The binder, a nanobody, covers a patch of helices and loops on a bacterial HEPN domain-containing protein, where exposed aromatic side chains lie among charged ones. All structures and binding outcomes here come from computation, and none has been measured.

Target sequence: MNDALHNLVREWIEKAESDWKIAWHDIQTDDPTPDMVCFHMQQCVEKYLKAFLVLHQLSFRRTHDIAELIEGCAEVDPEFNTLYQVEADSLSFYGVEIRYPSFIPKPSLADAQRCNQIAQAVRAFGIEKLRQGGMQI

Starting nanobody: EVQLVESGGGLVQAGGSLRLSCAASGFTRRPHISGWYRQAPGKQRVVVASILPFEGTAYPDSVKGRFTISRDNAKNTVYLQMNSLKPEDTAVYYCAKAYLGGDLLIEHWGQGTQVTVSS

Co-folded model of the target and the binder:
Amino acid sequence: MNDALHNLVREWIEKAESDWKIAWHDIQTDDPTPDMVCFHMQQCVEKYLKAFLVLHQLSFRRTHDIAELIEGCAEVDPEFNTLYQVEADSLSFYGVEIRYPSFIPKPSLADAQRCNQIAQAVRAFGIEKLRQGGMQI
Amino acid sequence: EVQLVESGGGLVQAGGSLRLSCAASGFTRRPHISGWYRQAPGKQRVVVASILPFEGTAYPDSVKGRFTISRDNAKNTVYLQMNSLKPEDTAVYYCAKAYLGGDLLIEHWGQGTQVTVSS
């Protein structure tokens, strides 16, 4: 019986959905906060990838590196490599505070819109893969 | 391994324009921040433009409105358009690219190209 495993996976999904909801709501306003949109979209993507790894009982580091997480998922299902085609790994730069160099650019509204498009694609992809893995969602 | 090669430098009269190019080879597919830096004689190397993987850019006040960073991903090339040049813009200009290896920022630098602005 996989009830405990599925409950843990569901907890990851719920946290990812909270990040999605916050960012999706903000980008729809007339005065969004692009850096926070990008941050939460990166967090949404990160958590969906981690949810897949948990479902397949694989470990992962506490990391914001989306490419590392994609590579871990791709060892189970090579179709995860298609996430590079939507540039999902670029989100890694949007989910971390980069202290160096000291001239850190702020994300623009266009950056936030791109982060949203990427997160939407990964979220849809991740939900499908979790269902194929037996999740009732 | 990434190699960065700057070109487009030279001698120009004050008020003129130059466009610098930074061609990358070794073709990393990792997302990165790109930037242009300059070092005047006897001074520290300082940033003059930066760009995020998508579109976000930043410039110090000394060049804002005069310098524009841009990128052509198909050519793996980053540009710096420098307009309304002043003698104080005279420096060696370097391009740099930085990517995340895990949580560590890893930087690559070009060899530099000289820009000289005469009055």

Numbering runs sequentially along each chain, without an antibody scheme. Each candidate makes replacements in the parent sequence, the best binder so far, and they carry forward only where stated.

Problem: Binder I51 grazes target P105, L100 rests on target S92 and F93, and the G102 backbone hydrogen-bonds to target D65. How would I51V, L100I and G102P change engagement?

Solution: They weaken predicted engagement. V51 and I100 keep their contacts, but P102 only brushes target R61. Proline lacks a backbone NH, which probably costs the D65 bond.

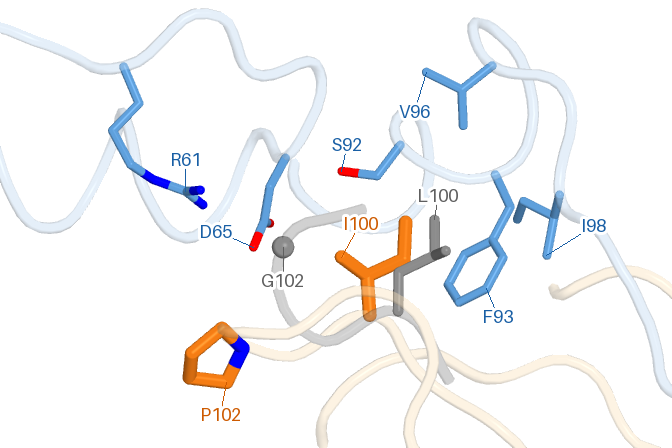
L100I and G102P near target R61, D65, S92 and F93, with old side chains gray, new ones orange and target residues blue. Each close-up shows one of several predicted models, with close polar atoms joined by dashes; a bond that most other predictions lack is treated as absent in the text.

Problem: Binder P31 lies against target D89, S90 and F93, Y99 grazes F93, and L105 meets target Y100. Do P31L, Y99W and L105Y hurt binding?

Solution: Yes, predicted binding suffers badly. The binder cannot be placed reliably, so no contacts explain the loss, though three larger side chains may crowd the interface.

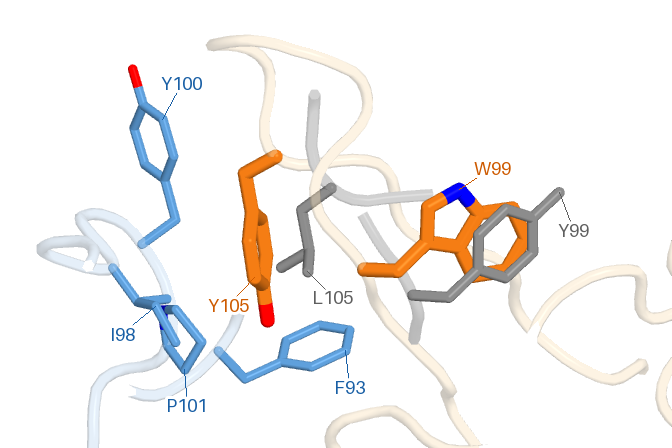
L105Y and Y99W beside target F93, I98 and Y100.

Problem: Binder R29 has no stable partner, and the G56 backbone hydrogen-bonds to target D111. After R29G and G56S, is binding more or less avid?

Solution: Far less avid, the prediction suggests. No dependable pose emerges, and neither replacement can be singled out.

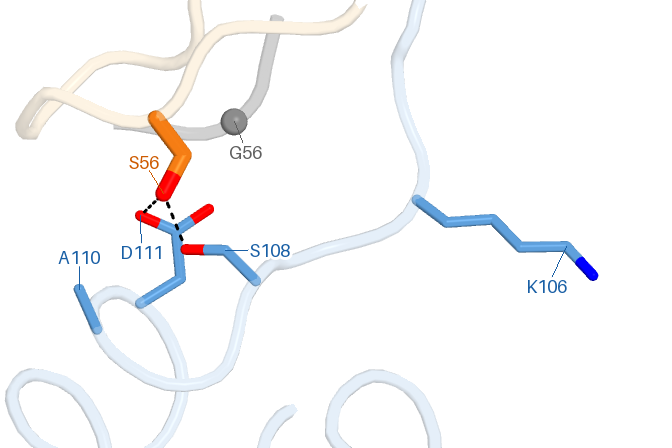
G56S beside target K106, S108 and D111.

Problem: Binder L100 touches target S92 and F93, and G102 bonds to target D65. How would L100I and G102R change engagement?

Solution: Modelled engagement is about unchanged. I100 keeps the same partners, R102 lies against target R61, and binder D103 gains hydrogen bonds to target T63 and H64. Repulsion between the arginines may offset that gain.

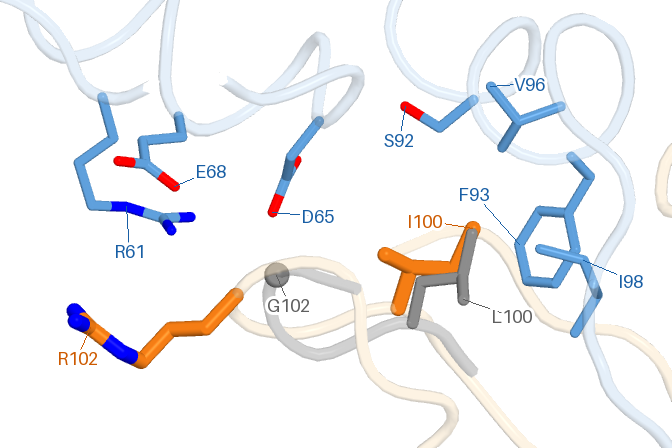
L100I and G102R near target R61, D65, S92 and F93.

Problem: Binder G56 bonds to target D111, L100 meets target S92 and F93, and L104 has no lasting contact. Do G56S, L100I and L104R hurt binding?

Solution: No, they are predicted to help, and all three enter the parent sequence. S56 hydrogen-bonds to target S108 and D111, I100 also reaches target V96 and I98, and R104 stays free. The serine hydroxyl plausibly suits this polar spot, which casts suspicion on R29G in the earlier pairing.

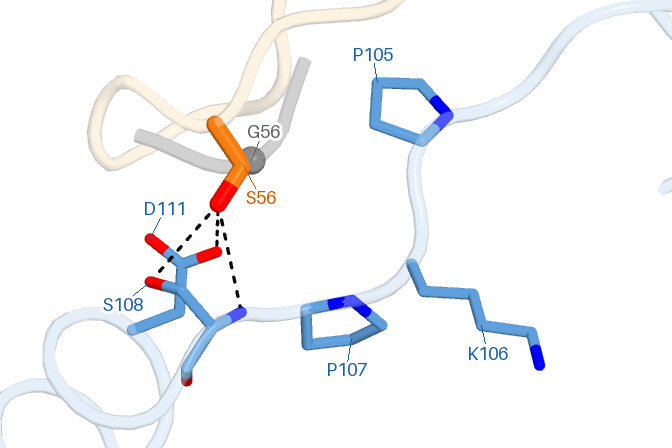
G56S among target P107, S108 and D111.

Problem: Binder T57 skims target P105, and G101 skims target D65. After T57I and G101I, is binding more or less avid?

Solution: Less avid, as modelled. I57 makes no stable contact and I101 still only skims D65. The binder shifts, its R30 taking over R29's salt bridge to target D65, perhaps to accommodate the branched side chain at 101.

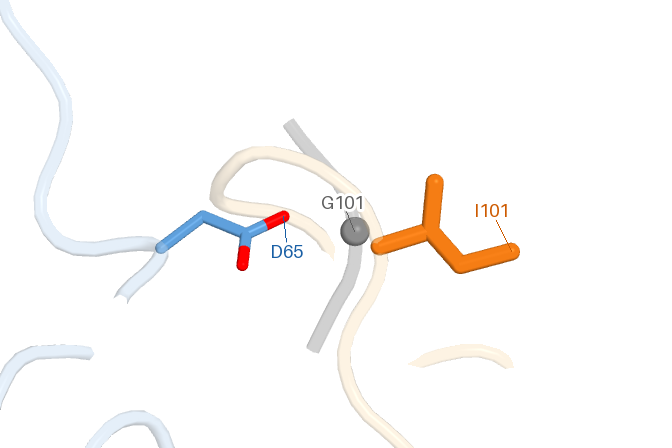
G101I beside target D65.

Problem: Binder F54 nestles among target S90, Y94, D111, R114 and I118, while G102 and D103 bond to target D65 and H64. How would F54Y, G102S and D103Y change engagement?

Solution: They greatly weaken predicted engagement. In a shifted pose, Y54 moves to target E87, D89 and S90, S102 bonds to target R61, and Y103 meets target R62. The phenylalanine's pocket may have no room for a hydroxyl.

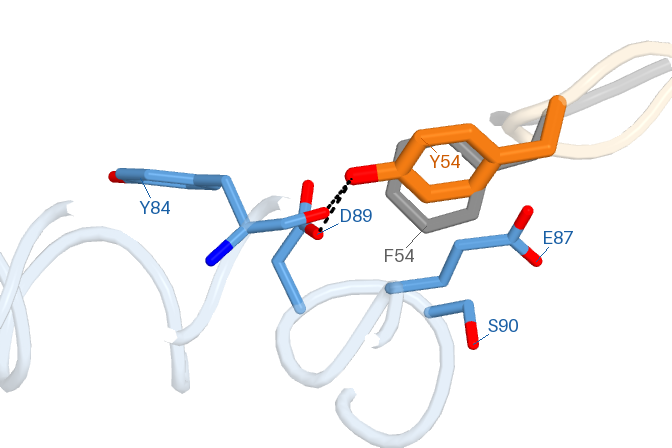
F54Y near target E87, D89 and S90, with the old binder laid onto the new pose.

Problem: Binder F54 fills that pocket, T57 grazes target P105, and D103 bonds to the target H64 backbone. Do F54L, T57Y and D103R hurt binding?

Solution: Yes, computed binding suffers. L54 retains only target S90 and R114, Y57 finds no partner, and R103 sits near positively charged target R62. An underfilled pocket and charge repulsion are both plausible causes.

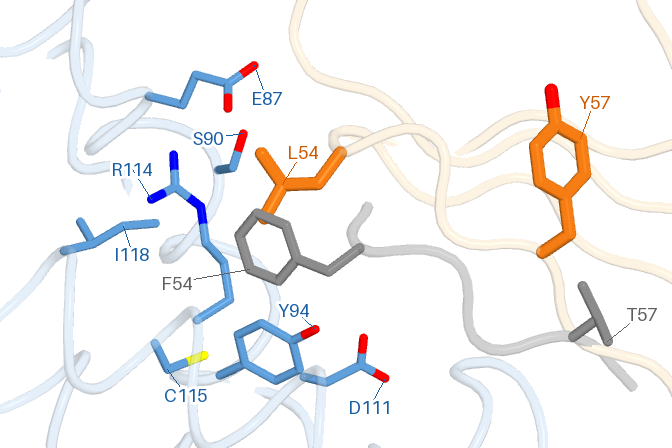
F54L and T57Y with target S90, Y94, R114 and I118.

Problem: Binder H32 bonds to target D89 and touches S90 and F93, P53 meets target F93 and Y94, and G102 bonds to target D65. After H32T, P53V and G102R, is binding more or less avid?

Solution: More avid, by prediction, and the parent sequence takes all three. T32 rests on target F93, V53 on target S90, and R102 brushes target R61 and D65. The benefit may be indirect, since binder D103 gains a salt bridge to R61.

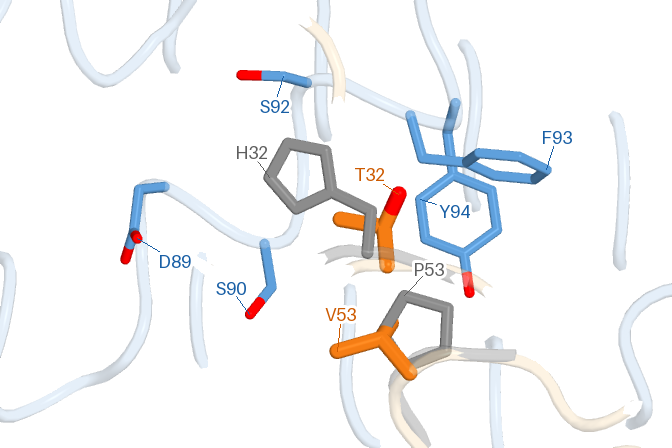
H32T and P53V near target D89, S90, F93 and Y94.

Problem: Binder G101 grazes target D65, and E107 has no stable partner. How would G101K and E107P change engagement?

Solution: They strengthen modelled engagement, and both join the parent sequence. K101 still only grazes D65 and P107 stays free, so their contacts do not explain the gain. Attraction to the aspartate or a stiffer CDR3 loop might contribute.

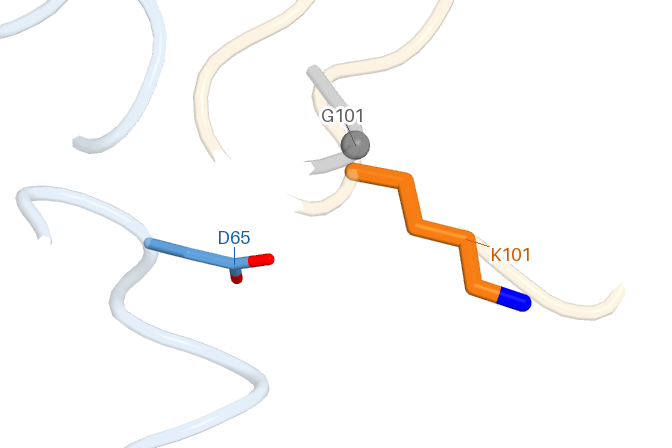
G101K beside target D65.

Problem: Binder I51 and Y59 skim target P105 and F103, and the E55 backbone bonds to target D111. Do I51M, E55H and Y59E hurt binding?

Solution: No, they are predicted to be essentially neutral. M51 and E59 remain peripheral, while H55 keeps the bond and leans on target A110 and D111. A backbone bond probably tolerates different side chains.

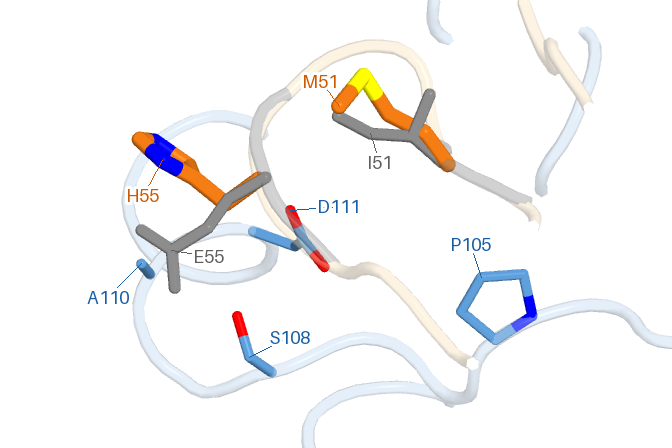
E55H and I51M near target P105, A110 and D111.

Problem: Binder S56 hydrogen-bonds to target K106, S108 and D111, and I100 touches target S92, F93 and V96. After S56G and I100L, is binding more or less avid?

Solution: Less avid, as computed. G56 keeps only the backbone bond to D111, and L100 loses F93. Either loss could matter, though the missing hydroxyl seems the likelier cause.

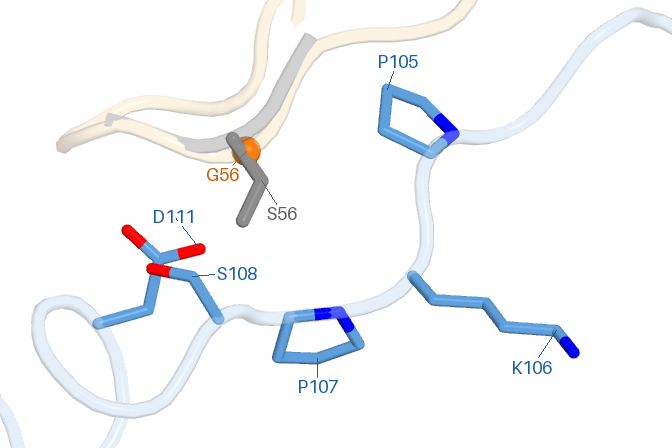
S56G beside target K106, S108 and D111.

Problem: Binder F54 occupies the pocket by target Y94, S56 bonds to target K106, S108 and D111, and R102 contacts target R61 and D65. How would F54T, S56F and R102E change engagement?

Solution: They sharply weaken predicted engagement, leaving no trustworthy pose to inspect. Removing the pocket's ring while forcing another into a small polar site may be responsible.

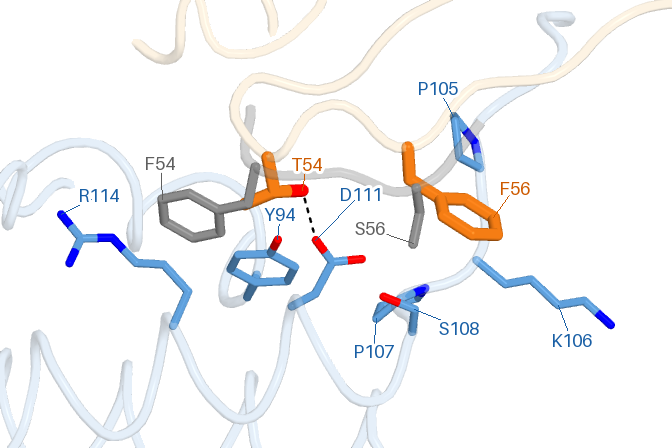
F54T and S56F near target Y94, S108, D111 and R114.

Problem: Binder L52 lies on target F93, P105 and P107, S56 bonds around target S108, and R102 contacts target R61 and D65. Do L52G, S56G and R102N hurt binding?

Solution: Yes, expected binding suffers. G52 merely skims P105, G56 keeps only its backbone bond to target D111, and N102 hardly reaches R61 or D65. The glycines probably cost CDR2 both nonpolar packing and polar anchoring.

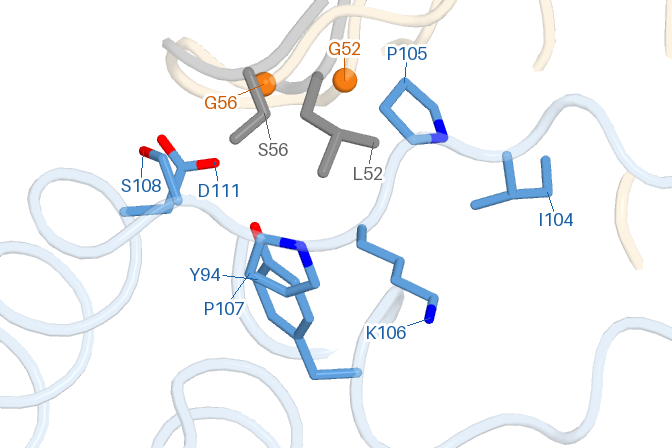
S56G and L52G near target P105, P107, S108 and D111.

Problem: Binder R30 forms salt bridges with target E87 and D89, L52 touches target F93, P105 and P107, and Y59 grazes target F103. After R30Y, L52W and Y59F, is binding more or less avid?

Solution: Less avid, the model suggests. Y30 lies against the same acids without salt bridges, W52 trades P107 for target I104, and F59 loses contact. Giving up the positive charge is one likely cost.

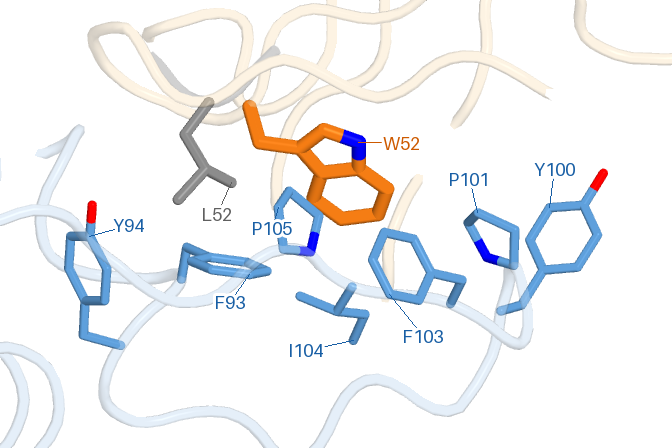
L52W among target F93, I104 and P105.

Problem: Binder R29 forms a salt bridge with target D65, D103 forms another with target R61, and T57 skims target P105. How would R29K, T57F and D103N change engagement?

Solution: They greatly weaken computed engagement. K29 and F57 have no stable partners, and N103 still meets target T63 and H64 but lacks the charge to pair with R61. Losing both bridges probably matters, however conservative R29K and D103N look.

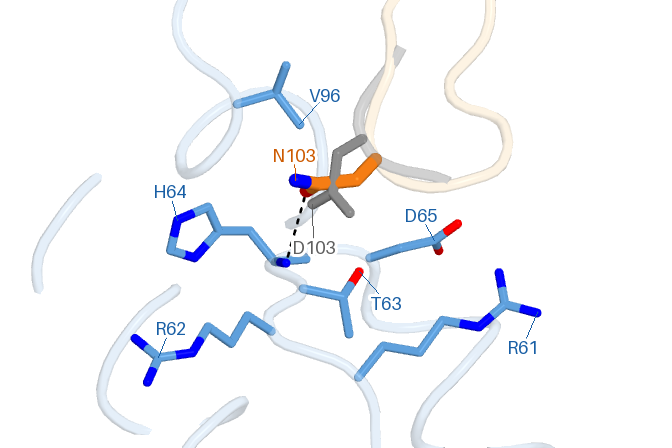
D103N beside target R61, T63 and H64.

Problem: Binder L52 rests on target F93, P105 and P107, S56 bonds around target S108, and K101 grazes target D65. Do L52G, S56G and K101S hurt binding?

Solution: Yes, predicted binding suffers. S101 still grazes D65, while the glycines again shed packing and hydrogen bonds. The same decline with a different third replacement points to the shared pair.

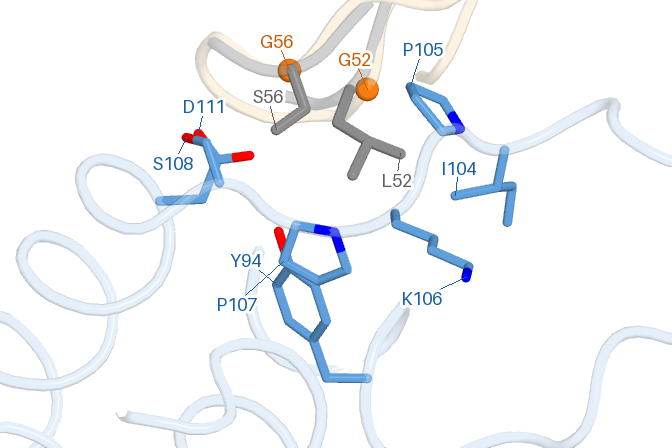
S56G and L52G beside target P105, P107, S108 and D111.

The best design carries H32T, P53V, G56S, L100I, G101K, G102R, L104R and E107P. It is predicted to bind far better than the starting nanobody, with a confidently modelled interface.

Its sequence: EVQLVESGGGLVQAGGSLRLSCAASGFTRRPTISGWYRQAPGKQRVVVASILVFESTAYPDSVKGRFTISRDNAKNTVYLQMNSLKPEDTAVYYCAKAYIKRDRLIPHWGQGTQVTVSS

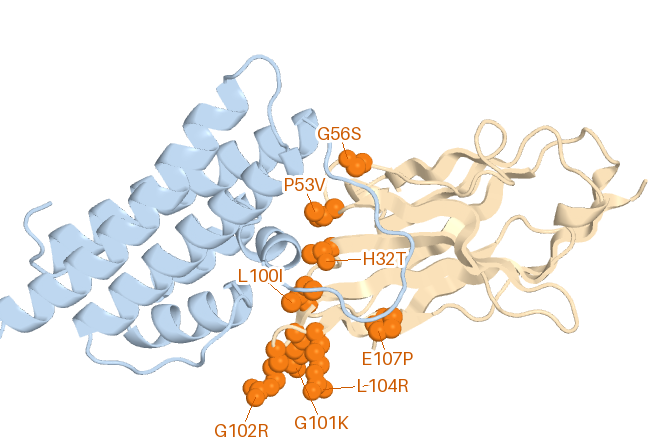
The whole final complex, with the target pale blue, the binder pale orange and side chains that differ from the start as orange spheres.

Because replacements always come in groups, the preferences at single positions are inferences. In the binder's CDR2, the predictions favor phenylalanine at 54 for the pocket lined by target Y94, R114 and I118, leucine at 52 against target F93 and P105, and a small hydroxyl side chain at 56 for target S108 and D111. Isoleucine at binder position 100 adds nonpolar contact with target F93 and V96.

Around this core, they favor complementary charges: binder R29 for target D65, binder R30 for target E87 and D89, and binder D103 for target R61. They disfavor candidates that disturb those pairs, replace binder F54, strip positions 52 and 56 to glycine, put a bulky ring at 56 or place proline at 102.